Biochemist: How can a nanobody grip a surface where acidic side chains, which prefer water, lie among aromatic and aliphatic ones? That is the problem at this site on spermine/spermidine acetyltransferase.

The target is: MKLRICEITIENRHEIANLKVTEEQHKFIESTVEDCLGDAETTYKKDAISVGLYDGDTPIGYAMYGWFEEEEKAVYLNQFVIDSACQGKGYAKPLLRLLMDHFKTEYNCKVMYLSIHPENKLAQKLYESIGFHLTGEIEDEWLHGKGFIMKRMLN

The starting nanobody is: QVQLVESGGGLVQAGGSLRLSCAASGFTLPILKMGWYRQAPGKEREFVAAIRWSSGSTYYADSVKGRFTISRDNAKNTVYLQMNSLKPEDTAVYYCAVVVPRSRRIGRGEIYWGQGTQVTVSS

Structure prediction before any mutation:
Amino acid sequence: MKLRICEITIENRHEIANLKVTEEQHKFIESTVEDCLGDAETTYKKDAISVGLYDGDTPIGYAMYGWFEEEEKAVYLNQFVIDSACQGKGYAKPLLRLLMDHFKTEYNCKVMYLSIHPENKLAQKLYESIGFHLTGEIEDEWLHGKGFIMKRMLN
Amino acid sequence: QVQLVESGGGLVQAGGSLRLSCAASGFTLPILKMGWYRQAPGKEREFVAAIRWSSGSTYYADSVKGRFTISRDNAKNTVYLQMNSLKPEDTAVYYCAVVVPRSRRIGRGEIYWGQGTQVTVSS
Repeated sequence: MKLRICEITIENRHEIANLKVTEEQHKFIESTVEDCLGDAETTYKKDAISVGLYDGDTPIGYAMYGWFEEEEKAVYLNQFVIDSACQGKGYAKPLLRLLMDHFKTEYNCKVMYLSIHPENKLAQKLYESIGFHLTGEIEDEWLHGKGFIMKRMLN
Repeated sequence: QVQLVESGGGLVQAGGSLRLSCAASGFTLPILKMGWYRQAPGKEREFVAAIRWSSGSTYYADSVKGRFTISRDNAKNTVYLQMNSLKPEDTAVYYCAVVVPRSRRIGRGEIYWGQGTQVTVSS
């Protein structure tokens, strides 16, 4: 594996936008990668950062993140997607560790947050295995119900 | 202050059509998504349809797929719900909802609700 975080450019946007989760995962993941790219480009602009996740020259995933709480130096991981064709190959943990290291070193972040669907037990176990824990906080209800907030210290 | 103004509800015979609209105002950040929920007497509020504001992607509850169409007019911050082939089971108060981002909290939107508009489908 030669895992890399790459900026979204005019040259790679189309291939990144075509990355997709499994049909089963759509129960828990409301937004497509195209939706997230559109949000970053138009709605959030400077407040959101989209990146492609690569193994060598191969696009395998997508992440979108931004600042959650400035006083805490906290980042919120809004979207983390591994393309359905690349799942089950051991990418998830190494990519999440790469993102956490990126947040620590490039942005001096101290805390990382994310949200999971309450019924997404596989994702919960994944995030717990790398040091996240449920905070007890719940985000607002939408298409797939409430989201459970998880937190991890980055040092 | 976020405000939602709903219109288009009413009484219609089974097989008929209605068009709901909802205009949103009073927000400082762009809309993430808008949509419709409904609540029948004695039941919990349930999701009906939503549209992602940036991309135009649409989402529907299984019970309305193929009969309802959600659309948007970005310039007017307005969402529409075209309801065709209406059934008595569609009788409910329909609530417009809008999700708006917090300025410093990406990935967590705040949801705001309209007051609701009654749709009644007679057999």

Structural biologist: All structures and binding effects here are computed, not measured. Numbering runs sequentially along each chain, without an antibody scheme. Each step modifies the baseline, the best design so far.

Biochemist: The first replacement is S57N in CDR2, where serine hydrogen-bonds to target D35. What happens?

Structural biologist: It ranks about the same, so serine stays. Asparagine makes a hydrogen bond to the same aspartate.

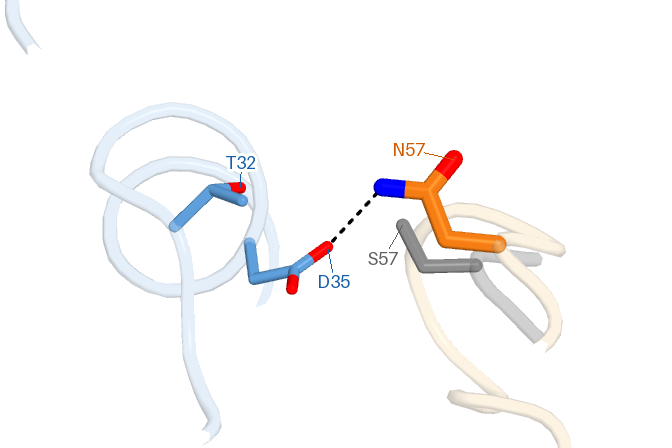
S57N beside target T32 and D35, with the old side chain gray, the new one orange and target residues blue. Throughout, dashed lines are the polar contacts of just the one model drawn; only those that persist from model to model count as bonds in the text.

Biochemist: And P30S in CDR1? The proline rests against target T43.

Structural biologist: That ranks higher and becomes the baseline. Serine hydrogen-bonds to the backbone of target T43, and the backbone of binder I31 also bonds to that threonine, which may anchor the loop.

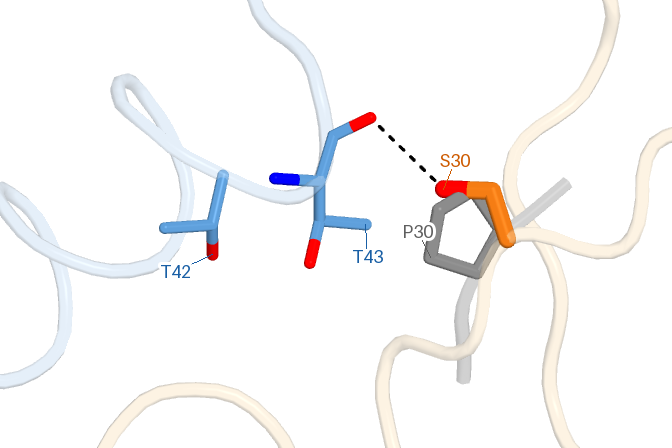
P30S beside target T42 and T43.

Biochemist: What about I31V, at the residue making that backbone bond?

Structural biologist: The ranking is essentially unchanged, and isoleucine remains. Valine keeps the bond, which needs no particular side-chain atom.

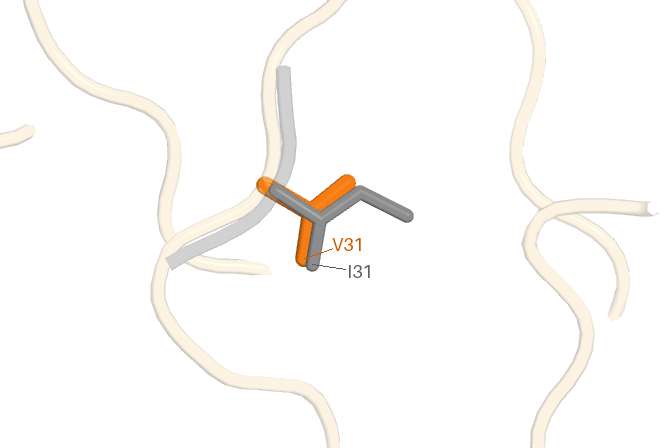
I31V, with no target residue near enough to draw.

Biochemist: Next come L32T, A50K, Y59N and I106E. The first three original residues touch target T43/Y44, L143 and E30, respectively. In CDR3, I106 nestles among target Y44, A48, Y65, G66, Y76 and N78, bonding backbone to backbone with W67.

Structural biologist: The combination ranks far lower and is dropped. No reliable binding arrangement emerges. Burying glutamate in a largely nonpolar pocket could be costly, but its effect isn't isolated.

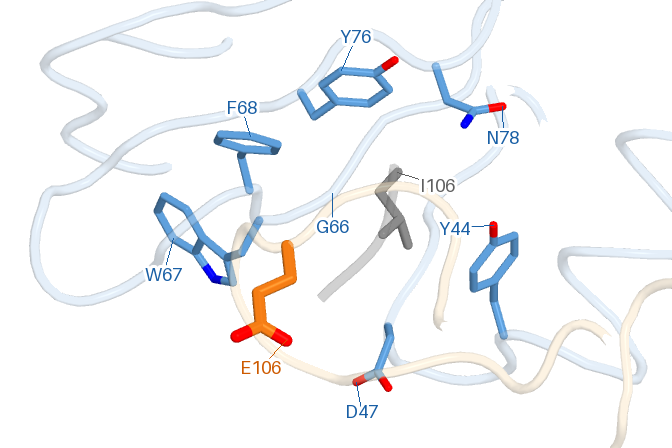
I106E overlaid on the earlier pose, near target Y44, W67 and Y76.

Biochemist: How does I31P fare, given isoleucine's backbone bond to target T43?

Structural biologist: It ranks about level, leaving the baseline alone. Proline lacks an amide hydrogen and only grazes the threonine, so that bond seems dispensable.

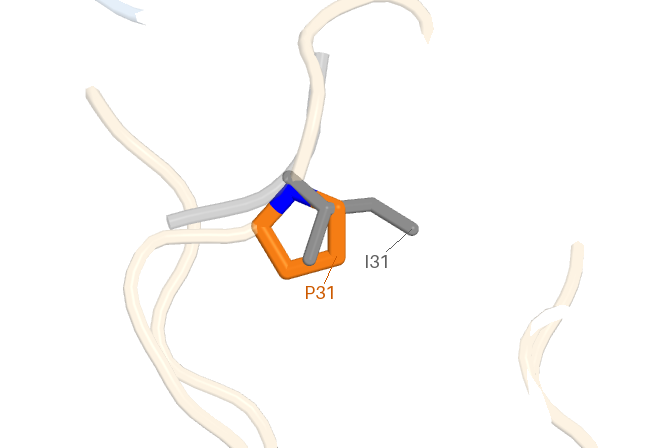
I31P, with no target residue within drawing range.

Biochemist: What does S55Y do in CDR2? This serine also hydrogen-bonds to target D35.

Structural biologist: It ranks much the same and isn't kept. Tyrosine lies against target G38 and T42 and bonds to E41, while binder S54 loses a bond to target D39. Gains and losses may cancel.

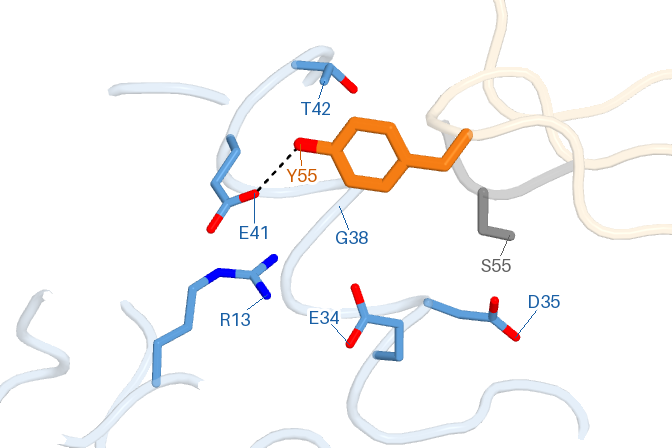
S55Y among target D35, G38, E41 and T42.

Biochemist: Consider L32G, A50T, S57P and I106V. The old residues meet target T43/Y44, L143, D35 and the pocket around Y76, respectively.

Structural biologist: This ranks far worse, so the baseline stands. The nanobody can't be placed with confidence. Smaller side chains may leave gaps, and glycine or proline may disturb the loops, but these causes can't be separated.

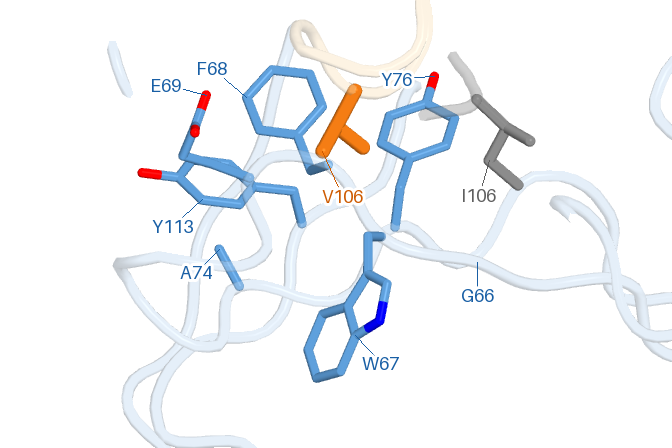
I106V overlaid on the earlier pose, near target G66, W67 and Y76.

Biochemist: And E110N? That CDR3 glutamate has no consistent partner on the target.

Structural biologist: It ranks lower and is set aside. There is no dependable model of the complex, and the contacts don't explain why.

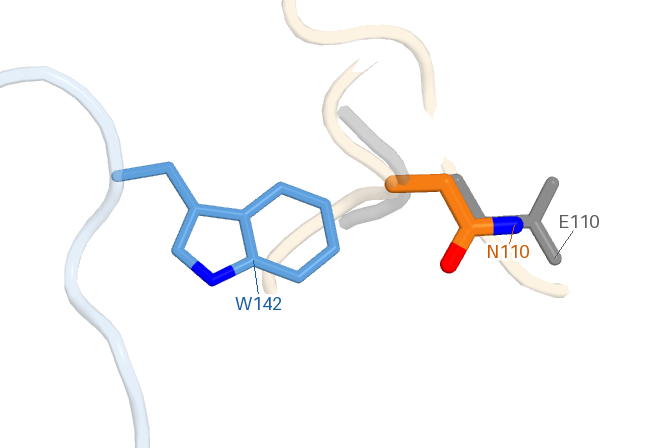
E110N overlaid on the earlier pose, near target W142.

Biochemist: Now K33F with A97Y. In CDR1, lysine forms a salt bridge with target E30 and touches L143, which the CDR3 alanine just brushes.

Structural biologist: The pair ranks better, and both carry forward. Phenylalanine gives up the salt bridge and contacts target W142 and L143. Tyrosine lies against that tryptophan and hydrogen-bonds to its backbone. Rings plausibly suit this hydrophobic patch, though neither earns separate credit.

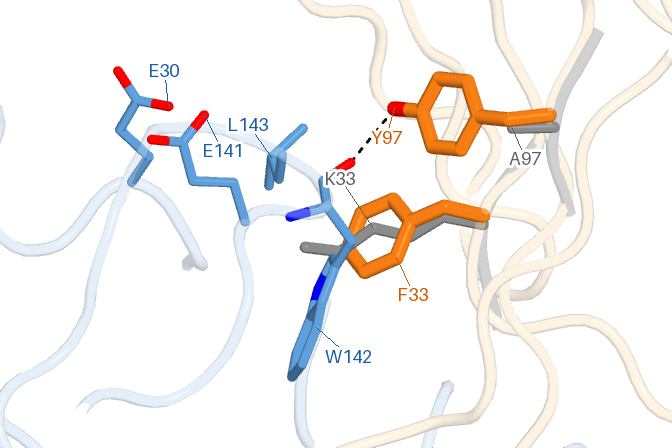
K33F and A97Y with target E30, E141, W142 and L143.

Biochemist: What of R52K with R108V? In CDR2, R52 bonds to target S31 and forms salt bridges with D35 and D39. In CDR3, R108 leans on target E139 and W142.

Structural biologist: Together they rank far lower, so both arginines stay. No convincing complex is predicted. Lysine keeps the charge but perhaps can't span several partners as guanidinium does, and the short valine may contribute too.

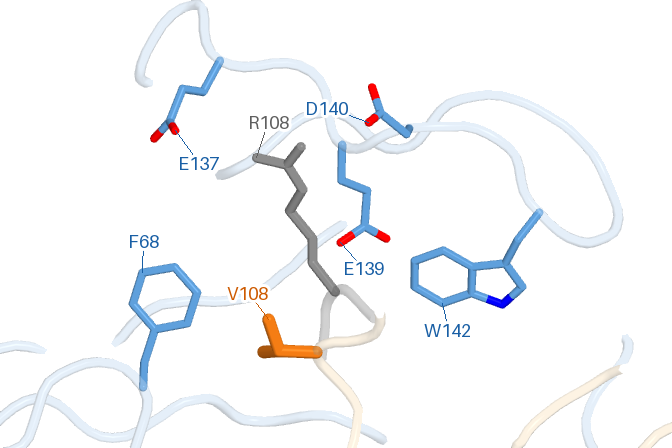
R108V overlaid on the earlier pose, near target F68, E139 and W142.

Biochemist: Then R52P, S55A, S57G and Y59F? All four original residues make polar contacts with target D35, and the tyrosine also touches target L143.

Structural biologist: That set ranks far worse and is discarded. Its placement is uncertain. Removing these donors probably deprives the acidic helix of partners, and proline might also distort CDR2.

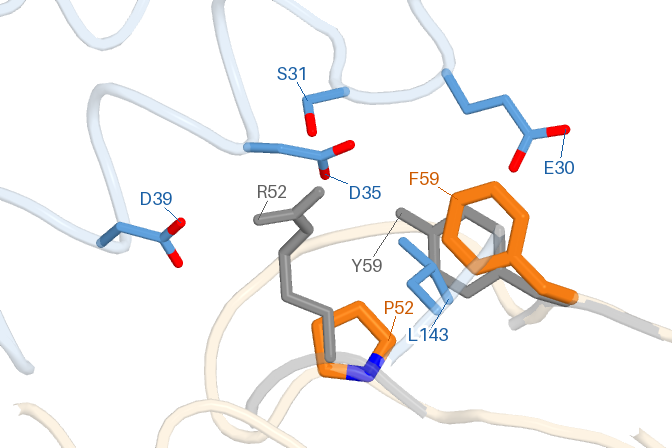
Y59F and R52P overlaid on the earlier pose, near target S31, D35, D39 and L143.

Biochemist: How about I106L alone? Isoleucine sits against target Y44, A48, Y65, G66 and Y76.

Structural biologist: Leucine ranks higher and joins the baseline. It keeps those neighbors and restores the backbone bond to target W67 seen earlier. Moving the branch away from the main chain may let the loop settle better.

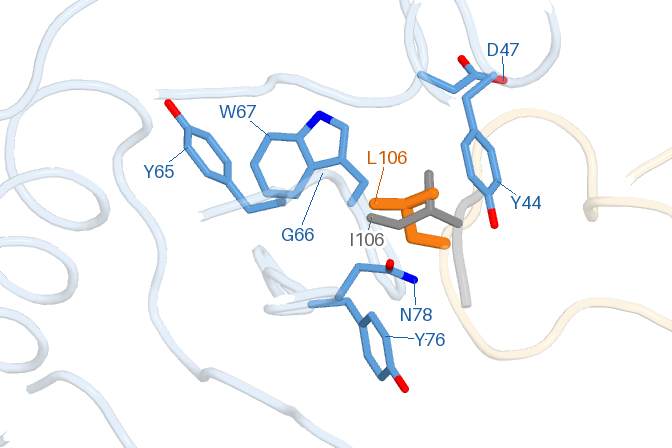
I106L among target Y44, Y65, G66, W67 and Y76.

Biochemist: This step combines S30P, V99A, R104G and I111F. Serine bonds to target T43, valine touches target W142, arginine's backbone bonds to target D47, and isoleucine contacts target D140 and W142.

Structural biologist: It ranks better, and all four are kept. Proline again rests on the threonine, alanine scarcely reaches the tryptophan, and glycine preserves the backbone bond. Phenylalanine adds target E141, while binder L32 gains target W142 and binder Y37 bonds to target G145. A closer fit around that loop may explain the shared gain.

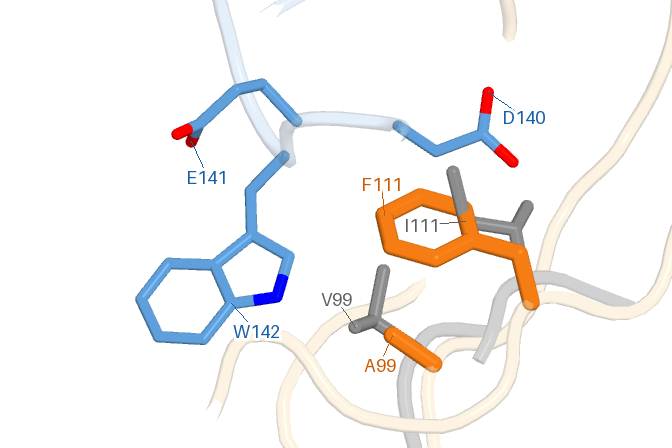
I111F and V99A beside target D140, E141 and W142.

Biochemist: And R108V by itself? Arginine now hydrogen-bonds to target Y76, forms a salt bridge with E141, and meets W142 through packing and a backbone bond.

Structural biologist: Valine ranks lower, so arginine remains. The new side chain touches only target E139, and binder G107 loses its bond to target Y44. Both reach and charge probably matter here.

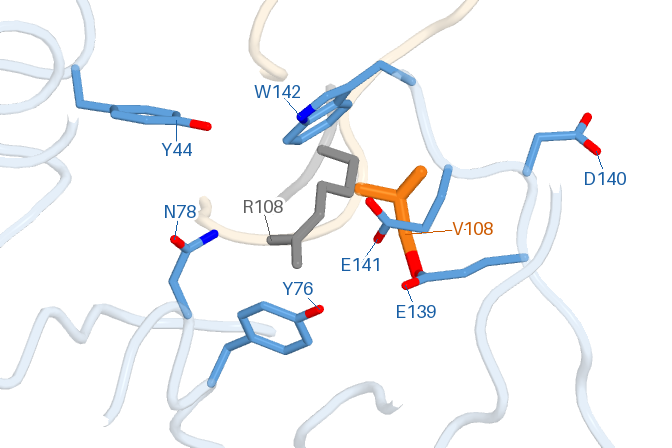
R108V near target Y76, E139, E141 and W142.

Biochemist: What about S54N, R102I, R105S and F111D? Binder S54 bonds to target D39, and binder R102 skims target D47. Binder R105 engages target F68 and E69, while the phenylalanine covers target D140 through W142.

Structural biologist: The variant ranks worse and isn't adopted. Asparagine bonds to target G38 and T42 instead, and isoleucine stays peripheral. Serine keeps a bond to target F68 but loses the E69 salt bridge, and aspartate touches only target W142. Making the binder more negative against an acidic surface is a likely cost.

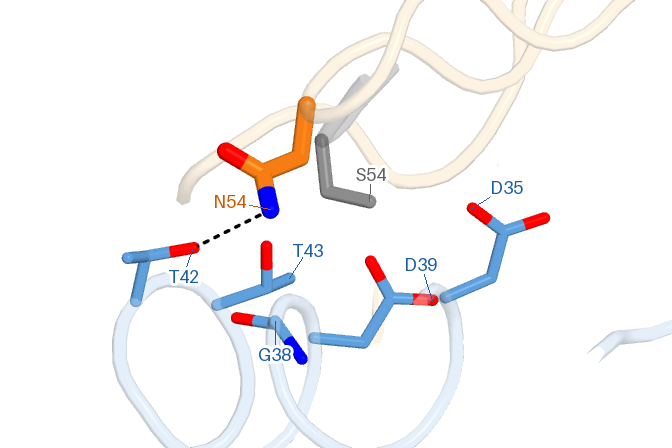
S54N near target G38, D39 and T42.

Biochemist: And Y59T with Y97L? The first tyrosine bonds to target D35 and touches L143; the second lies against target W142 and bonds to its backbone.

Structural biologist: They rank far lower, and the baseline holds. Threonine retains only the contact with target L143, while leucine finds no lasting partner. Both lose a ring and a far-reaching hydroxyl, so either could be responsible.

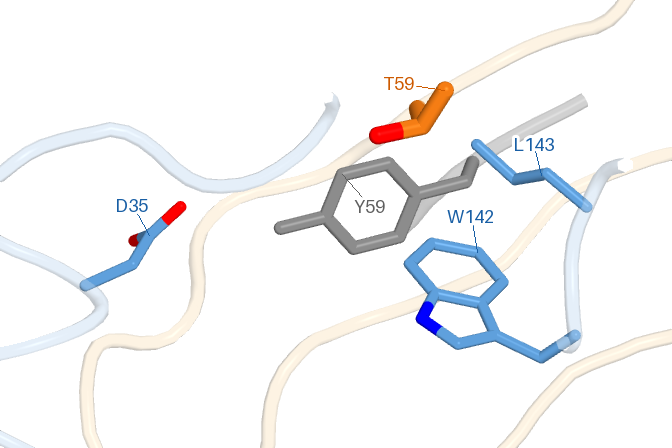
Y59T beside target D35, W142 and L143.

Biochemist: Which design comes out best overall?

Structural biologist: The one carrying K33F, A97Y, V99A, R104G, I106L and I111F, with proline restored at position 30. It ranks far higher than the start, and its interface is confidently predicted.

Its sequence is: QVQLVESGGGLVQAGGSLRLSCAASGFTLPILFMGWYRQAPGKEREFVAAIRWSSGSTYYADSVKGRFTISRDNAKNTVYLQMNSLKPEDTAVYYCYVAVPRSGRLGRGEFYWGQGTQVTVSS

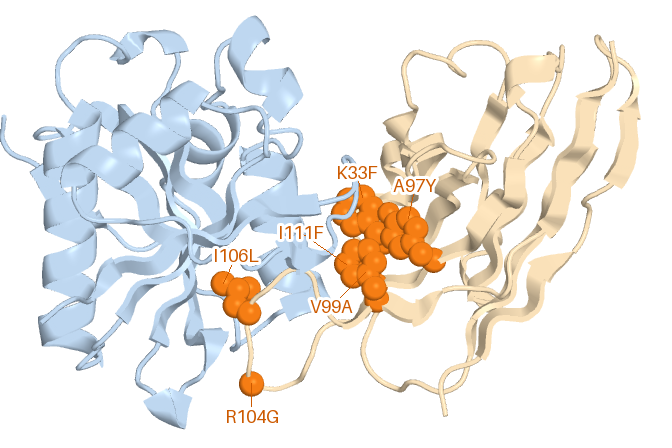
The final complex, with the target pale blue, the binder pale orange and side chains differing from the start as orange spheres.

Biochemist: So what does this target want from a binder?

Structural biologist: The predictions favor aromatic binder residues F33, Y97 and F111 around target W142, with framework Y37 hydrogen-bonding to that loop's backbone. They prefer leucine at binder position 106, in the pocket lined by target Y44 and Y76. The acidic groups call for long cations and hydrogen-bond donors: binder R52, S54 and Y59 for target D35 and D39, binder R105 for target E69, and binder R108 for target E141.

They disfavor valine at binder 108 and, for unclear reasons, asparagine at 110. On the less specific evidence of combined replacements, they also argue against stripping CDR2 of donors, shrinking the interface aromatics, or putting carboxylates at binder 106 and 111.